Nanobody mutations against a HicB-like antitoxin

The target is the HicB-like antitoxin of toxin-antitoxin system domain-containing protein from Secundilactobacillus.

Target sequence: MAQRLVYPAIFDPTVMINRVQITVPDVPGVKVMGTTNEQAAQKAAEAVGKELVKSNDELPVPSTPGELKTKPGQTVSFIVLDLDEYRK

Starting nanobody, numbered sequentially along the chain: QVQLVESGGGLVQAGGSLRLSCTASGRTSSISDMAWFRQAPGKEREFLATVDFVLDITYYMDSVKGRFTISRDKGKNTVYLQMDSLKPEDTAVYYCTAYLDDPVSAEYWGQGTQVTVSS

In silico complex, binder last:
């Protein structure tokens, strides 16, 4: 059984033309830049997983999407990962 | 400033293979990913594949997945695109790109290398 985690993330296509930046406010230090939403989301999941396994601290509690502050052009979607994939 | 030089293009028969190389020079320590694009005559530029230097993961568009392989030479600022099972519709100019996030976010492009696949 996987340890499935879901975190809301901000997708920002306005930082650079033909790129998408993803930040994950509940997991500080996660900022990735990708070429498509799908590829950027894959990078964000990898970054979250690698960040969260660095310590034995309690996992951050996910915000609700409405709690995230966004700017014009930004959207909120979810990053989904299996944390057990990063513990090995 | 970063400079990118592609090489390895050429003429090949359908079903054949080519290996493209892209070497980055200049202020390369800040490169966070490199990618391959292509542009066929009369078409928009198409993203193909990327490798992330920080996360060490790769991603492929469906149009090339299973036929193309992106890799990097650690210790050199070089990425490769191994292209197998080539089709005439792969005919295009192939471009290498690099994304940097220091001191400011920037994207650099090579001059391109022509790949022509004959039927």
């Amino acid at each position: 059984m996987a340890q499935r985690l879901v975190y809301p993330a901000i997708f920002d296509p306005t930082v650079m033309i033909n790129r998408v930046q993803i930040t994950v406010p509940d997991v500080p230090g996660v900022k990735v830049m990708g070429t498509t939403n799908e590829q950027a989301a894959q990078k964000a999941a990898e970054a979250v997983g690698k960040e969260l396994v660095k310590s034995n601290d309690e996992l951050p509690v996910p915000s609700t999407p409405g709690e995230l502050k966004t700017k014009p052009g930004q959207t909120v979607s979810f990053i989904v990962l299996d944390l057990d994939e990063y513990r090995k | 400033q970063v400079q990118l030089v592609e090489s390895g293009g050429g003429l090949v028969q359908a079903g054949g293979s080519l290996r493209l190389s892209c070497t980055a020079s200049g202020r390369t320590s800040s490169i966070s990913d490199m990618a391959w694009f292509r542009q066929a005559p009369g078409k928009e530029r198409e993203f193909l594949a990327t490798v992330d230097f920080v996360l060490d993961i790769t991603y492929y568009m469906d149009s090339v997945k299973g036929r193309f392989t992106i890799s990097r030479d650690k210790g050199k600022n070089t990425v490769y695109l191994q292209m197998d099972s080539l089709k005439p519709e792969d005919t295009a100019v192939y471009y290498c790109t690099a994304y940097l996030d220091d001191p400011v976010s920037a994207e650099y492009w090579g001059q391109g290398t022509q790949v022509t696949v004959s039927s």

All structures and binding effects here are computed rather than measured, and may be mistaken.

1. Problem: The starting nanobody is the template, the best design so far. What does I57→H in its CDR2 do? Solution: The calculation strongly disfavors it. I57 rests against Q42, K43 and E46 on a target helix, but with histidine no reliable binding pose emerges. A flat, polar ring may fit poorly along the carbon stems of those side chains.

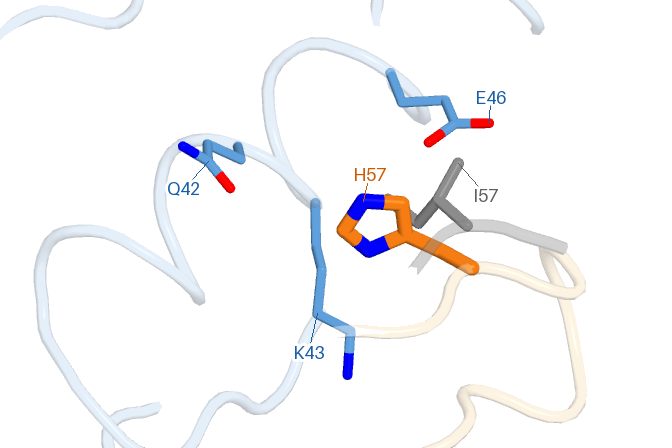
I57→H beside target Q42, K43 and E46, with the old side chain gray, the new one orange and target residues blue. These views use one predicted model apiece and draw its polar contacts as dashes; the discussion ignores those that don't recur across predictions.

2. Problem: How does I57→L fare at the same site? Solution: The calculation is indifferent, and the template keeps I57. Leucine lies against the same target residues, Q42, K43 and E46, so an aliphatic side chain of equal size seems to serve despite its different branching.

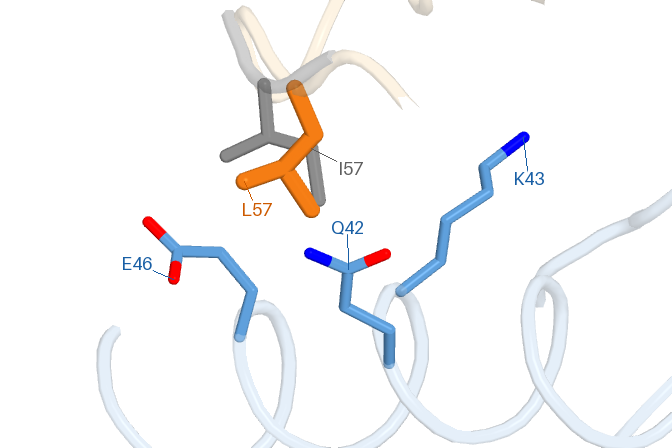
I57→L beside target Q42, K43 and E46.

3. Problem: What follows from Y99→N in CDR3? Solution: This mutant is heavily disfavored. Y99 nestles among target M16, R19 and M33, whereas asparagine leaves the pose uncertain. Methionine and arginine both pair well with aromatic rings, and a small amide probably cannot supply that surface.

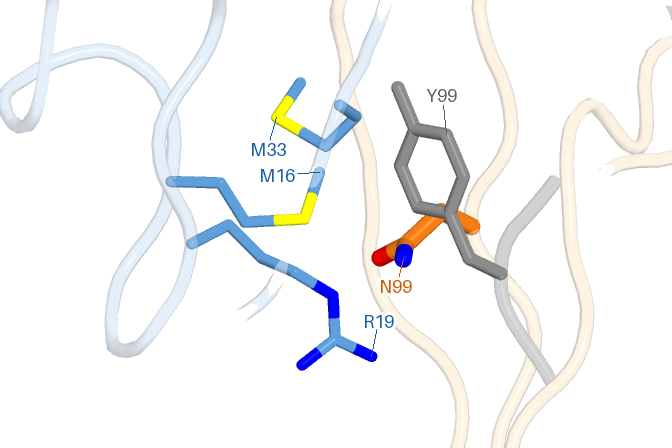
Y99→N with target M16, R19 and M33.

4. Problem: What is the effect of Y59→V in CDR2? Solution: It is strongly disfavored by the calculation. Y59 hydrogen-bonds to target E38 and lies against E38 and Q39. The mutant has no dependable pose, plausibly because valine lacks both the reach and the hydroxyl.

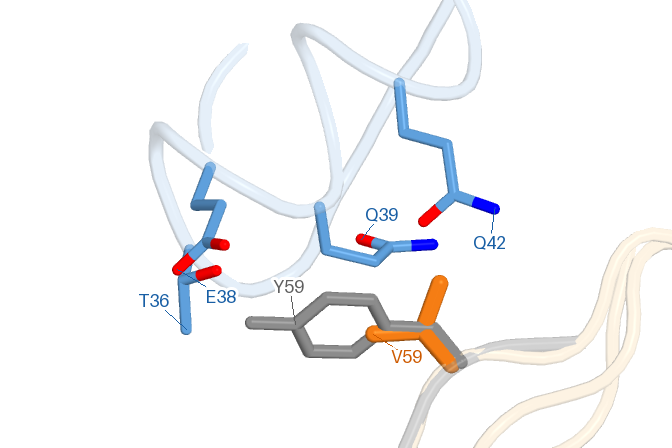
Y59→V, overlaid on the template's pose, near target T36, E38, Q39 and Q42.

5. Problem: How does Y59→L/Y99→H/S105→R, spanning CDR2 and CDR3, compare with the template? Solution: The calculation disfavors it by a wide margin and settles on no convincing pose. Gone are the tyrosines that meet target E38 and Q39 on one side and M16, R19 and M33 on the other. A bulky cation also replaces S105, which grazes target M16. No single mutation can be assigned the blame.

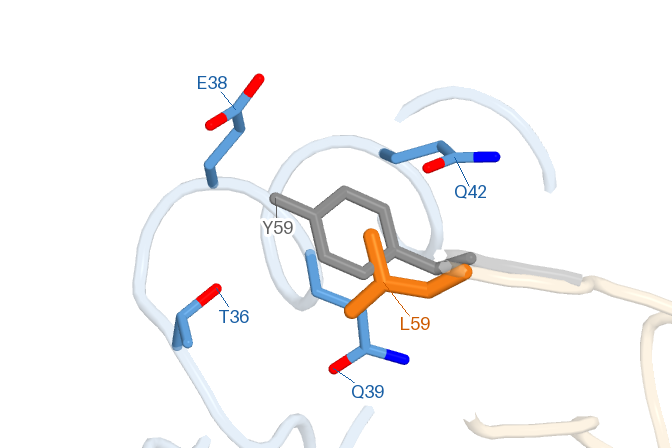
Y59→L, overlaid on the template's pose, near target T36, E38, Q39 and Q42.

6. Problem: What happens with I57→R? Solution: Arginine is sharply disfavored. The snug contact of I57 with target Q42, K43 and E46 gives way to an unresolved pose. Although arginine could in principle pair with E46, its broad guanidinium group may be hard to accommodate here.

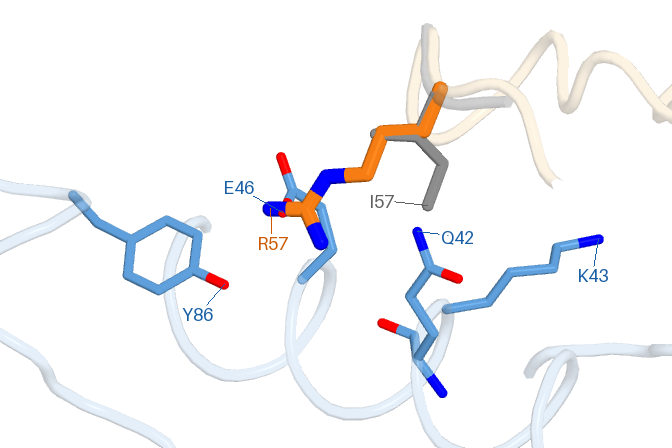
I57→R, overlaid on the template's pose, near target Q42, K43, E46 and Y86.

7. Problem: What does D52→A in CDR2 do? Solution: The calculation strongly disfavors it. D52 sits against target K43 and forms a salt bridge with it. Alanine can offer that lysine no countercharge, which may be why the mutant cannot be placed with confidence.

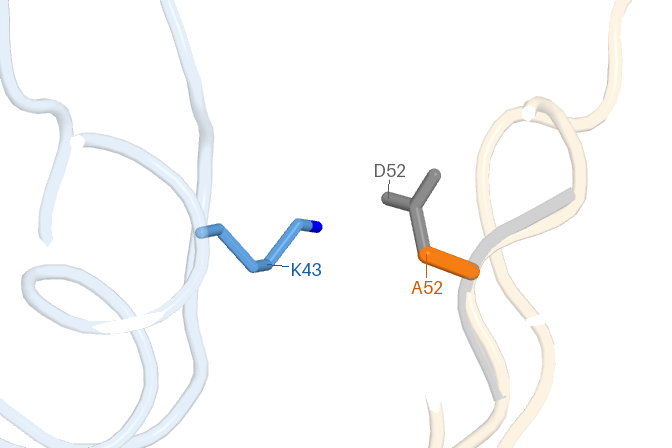
D52→A, overlaid on the template's pose, near target K43.

8. Problem: How does D33→Q in CDR1 fare? Solution: It is heavily disfavored. The binder's D33 makes salt bridges with target R19 and K43, while the glutamine mutant finds no reliable pose. A longer, neutral side chain appears to be a poor substitute for a compact acid between these cations.

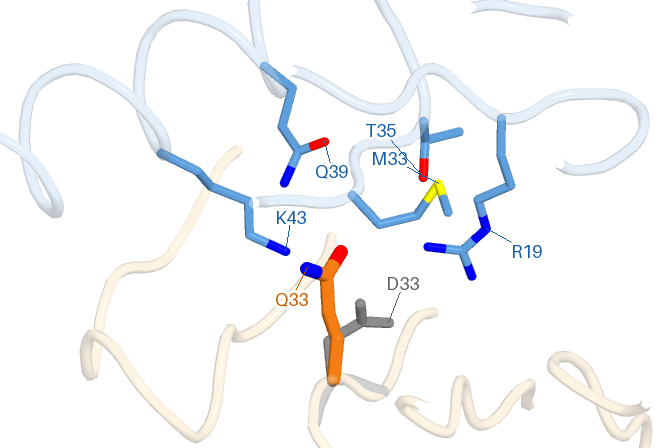
D33→Q, overlaid on the template's pose, near target R19, M33, T35, Q39 and K43.

9. Problem: What comes of Y59→H? Solution: This mutant is strongly disfavored by the calculation, and its pose is uncertain. Histidine is aromatic and can hydrogen-bond, but it is shorter than tyrosine. It may fail to reach target E38 while also covering Q39.

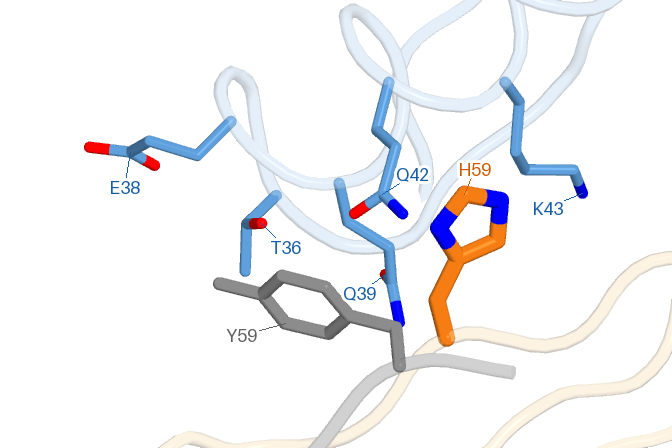
Y59→H with target T36, E38, Q39, Q42 and K43.

10. Problem: What is the effect of S32→D in CDR1? Solution: It is neither favored nor disfavored, so the template stands. Neither serine nor aspartate keeps up a contact with the target, and the added charge presumably has no partner within reach.

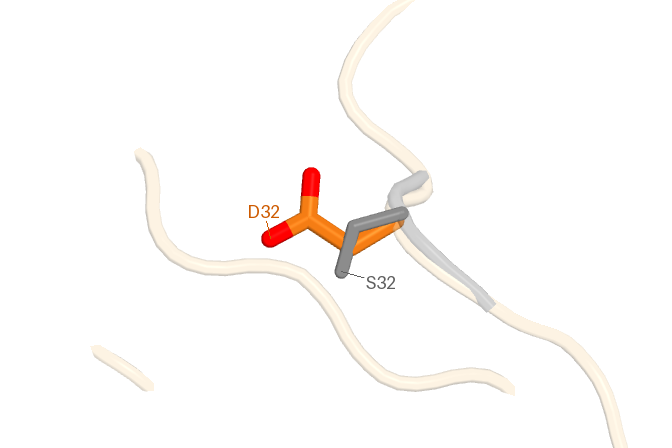
S32→D, with no target residue close enough to be drawn.

11. Problem: What does S105→P in CDR3 do? Solution: The calculation favors it, and this mutant becomes the template. Serine only brushes target M16, whereas proline settles against neighboring V15. Its nonpolar ring suits a valine partner and may also stiffen the binder's loop.

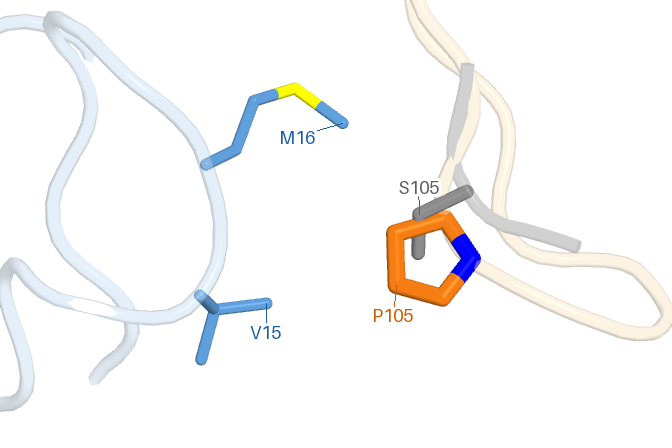
S105→P beside target V15 and M16.

12. Problem: How does A106→T, next along CDR3, fare? Solution: It is favored and joins P105 in the template. Alanine and threonine both make only glancing contact with target M16, so the contacts do not explain the gain.

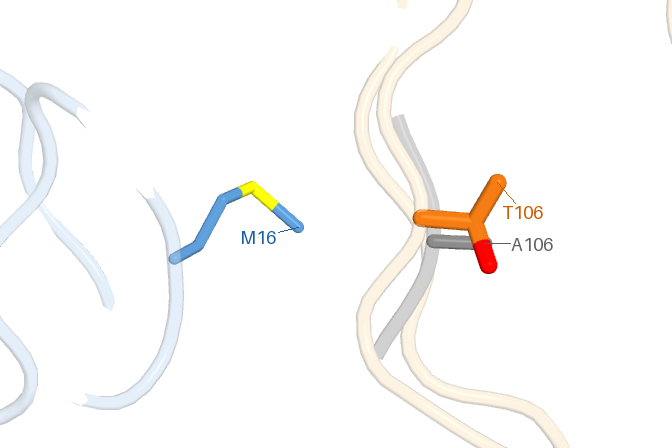
A106→T beside target M16.

13. Problem: What follows from D101→E in CDR3? Solution: The calculation shows no real preference, and D101 stays. Either acid forms a salt bridge with K31 on a target strand. In this pose the extra methylene seems to add nothing.

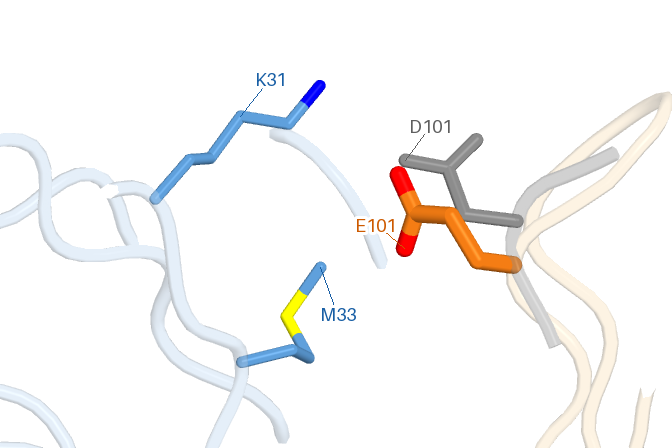
D101→E with target K31 and M33.

14. Problem: What happens with I57→K/Y99→F/L100→E, across CDR2 and CDR3? Solution: The combination is favored by the calculation and becomes the template. K57 merely skims target Q42, giving up isoleucine's broader contact with the helix. F99 retains tyrosine's partners, target M16, R19 and M33, while position 100 has no lasting contact before or after. The whole pose shifts, however. Binder D33 trades its salt bridge with target K43 for a hydrogen bond to Q39, and binder D52 no longer rests against K43. In the binder's framework F37 meets target N18, and in CDR2 T50 leaves target Q39 to hydrogen-bond with T35. The gain may come from this rearrangement, but no one mutation can be credited.

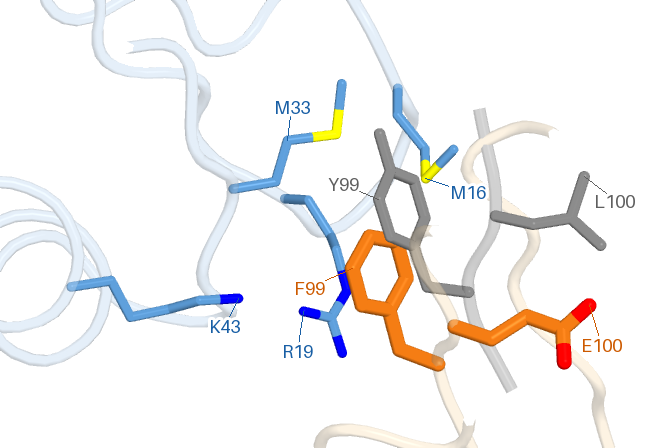
Y99→F and L100→E with target M16, R19, M33 and K43.

15. Problem: How does S32→D/F99→Y/V104→D, across CDR1 and CDR3, compare? Solution: It is strongly disfavored and yields no trustworthy pose. In the template, S32 now grazes target K43, F99 lies among target M16, R19 and M33, and V104 has no persistent contact. Both D32 and Y99 were tolerated before the shift, but that neither clears them here nor singles out D104.

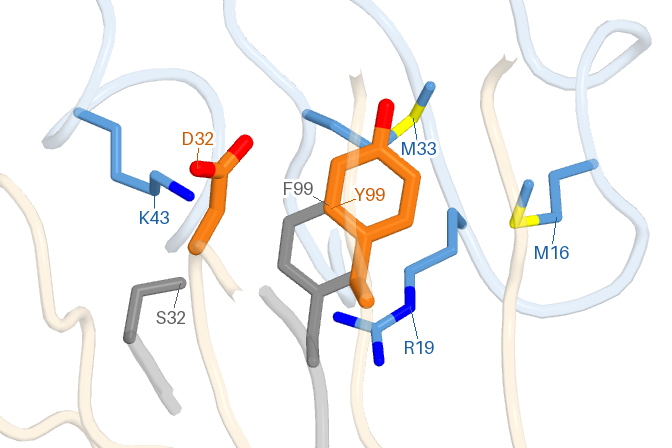
F99→Y and S32→D with target M16, R19, M33 and K43.

16. Problem: What does D101→E do in the present template? Solution: This time the calculation favors it, and E101 is carried forward. D101 now makes only faint contact with target K43. Glutamate forms a salt bridge with that lysine, lies against target V32 and hydrogen-bonds to the backbone of target M33. The length that made no difference in mutant 13 seems useful now that the binder sits differently.

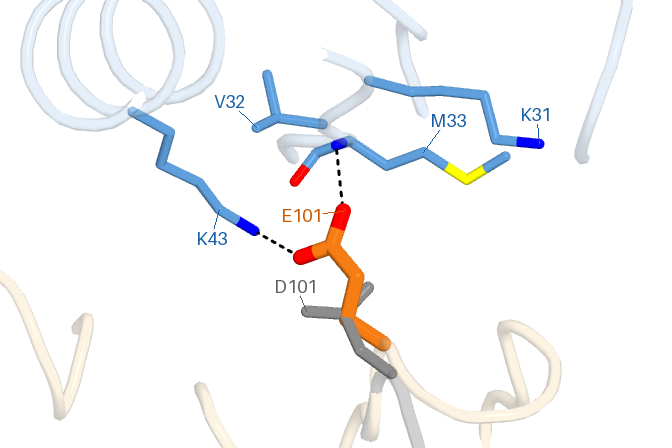
D101→E with target K31, V32, M33 and K43.

17. Problem: What is the effect of E101→K? Solution: The charge reversal is heavily disfavored, leaving no credible pose. Lysine cannot reproduce glutamate's salt bridge with target K43, and would probably repel that residue. The contacts with target V32 and the M33 backbone are likely lost along with it.

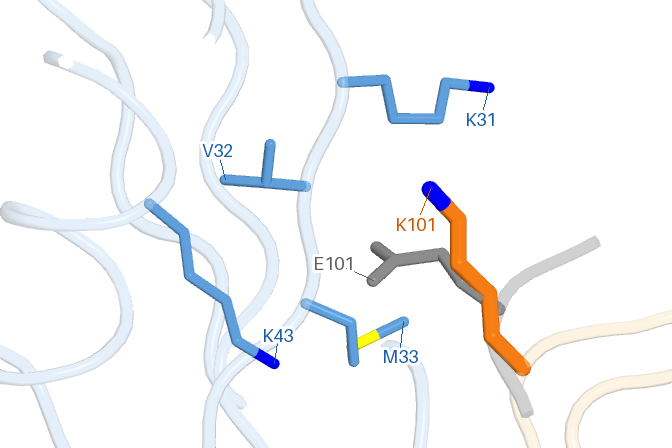
E101→K with target K31, V32, M33 and K43.

18. Problem: How does D33→E/E101→D/P105→E, in CDR1 and CDR3, fare? Solution: The calculation strongly disfavors it and cannot place it reliably. It lengthens the acid that meets target R19 and Q39, shortens the one that reaches K43, and puts a charge where P105 now rests on target M33. Mutant 16 suggests that the shortening costs something, but the other effects cannot be separated.

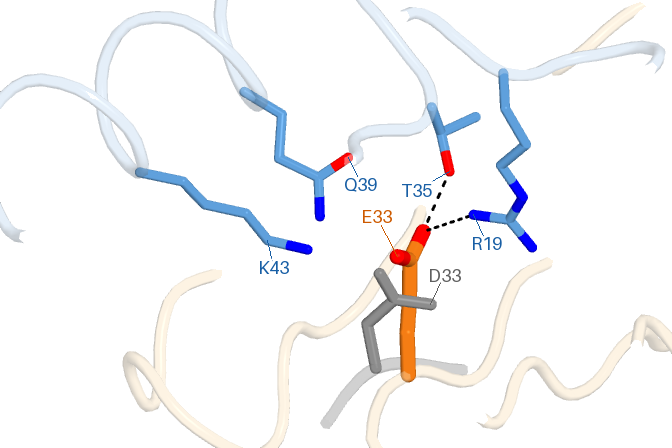
D33→E with target R19, T35, Q39 and K43.

19. Problem: What comes of L55→K in CDR2? Solution: It is disfavored by a large margin, and the template keeps L55. Leucine lies across target Q42, K43 and E46, while lysine replaces that packing with a salt bridge to E46. Binder D33 regains its salt bridge with target K43, but binder Y59 loses its packing against target Q42. Exposed ion pairs apparently do not repay the loss of close nonpolar contact.

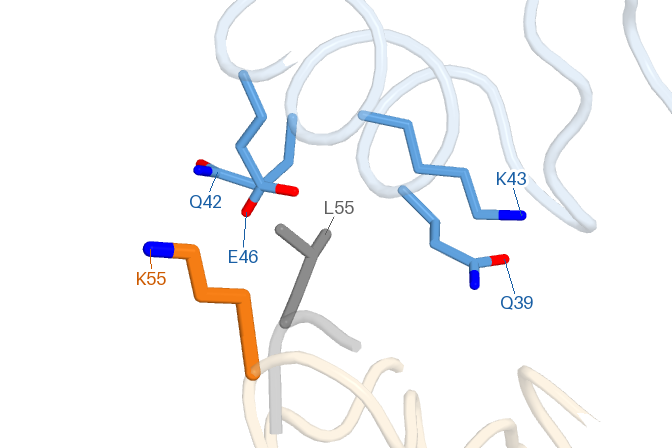
L55→K with target Q39, Q42, K43 and E46.

The best design overall is mutant 16, which carries I57→K/Y99→F/L100→E/D101→E/S105→P/A106→T. The calculation favors it far above the starting nanobody and models its interface with confidence.

Final sequence: QVQLVESGGGLVQAGGSLRLSCTASGRTSSISDMAWFRQAPGKEREFLATVDFVLDKTYYMDSVKGRFTISRDKGKNTVYLQMDSLKPEDTAVYYCTAFEEDPVPTEYWGQGTQVTVSS

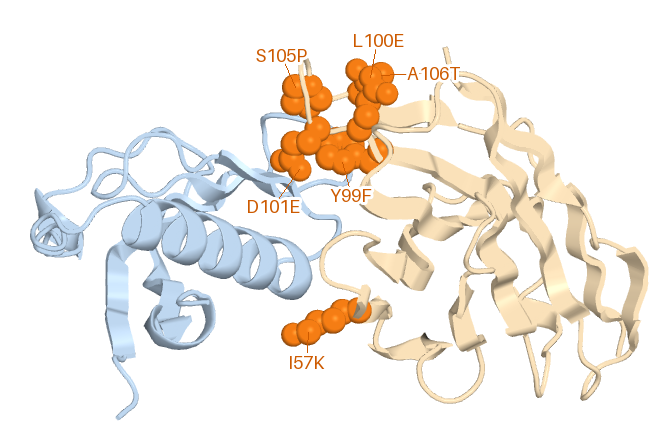
The final complex, with the target pale blue, the binder pale orange and side chains that differ from the start as orange spheres.

Against this target, the predictions favor well-placed acids facing R19 and K43. Binder D33 and E107 pair with R19, and E101 reaches K43 and the adjacent strand. D52, which could not be swapped for alanine in the starting design, ends up hydrogen-bonded to target Q39.

They also favor broad or nonpolar side chains around those charges. The target helix takes leucine at binder position 55 and tyrosine at 59. The patch of target M16, R19 and M33 takes an aromatic ring at 99, with proline nearby at 105. Threonine is preferred at 106 for reasons that remain unclear. Binder F37, F47 and T50, never varied, complete the interface at target N18, T35 and T36.

The changes the predictions advise against are neutralizing D33 or D52, shrinking the aromatics at 59 or 99, and placing lysine at 55 or 101. Position 57 accepts isoleucine or leucine but not histidine or arginine in the starting design, and lysine is supported only alongside its companion mutations. When the pose shifts, a previously neutral mutation can be worth another test.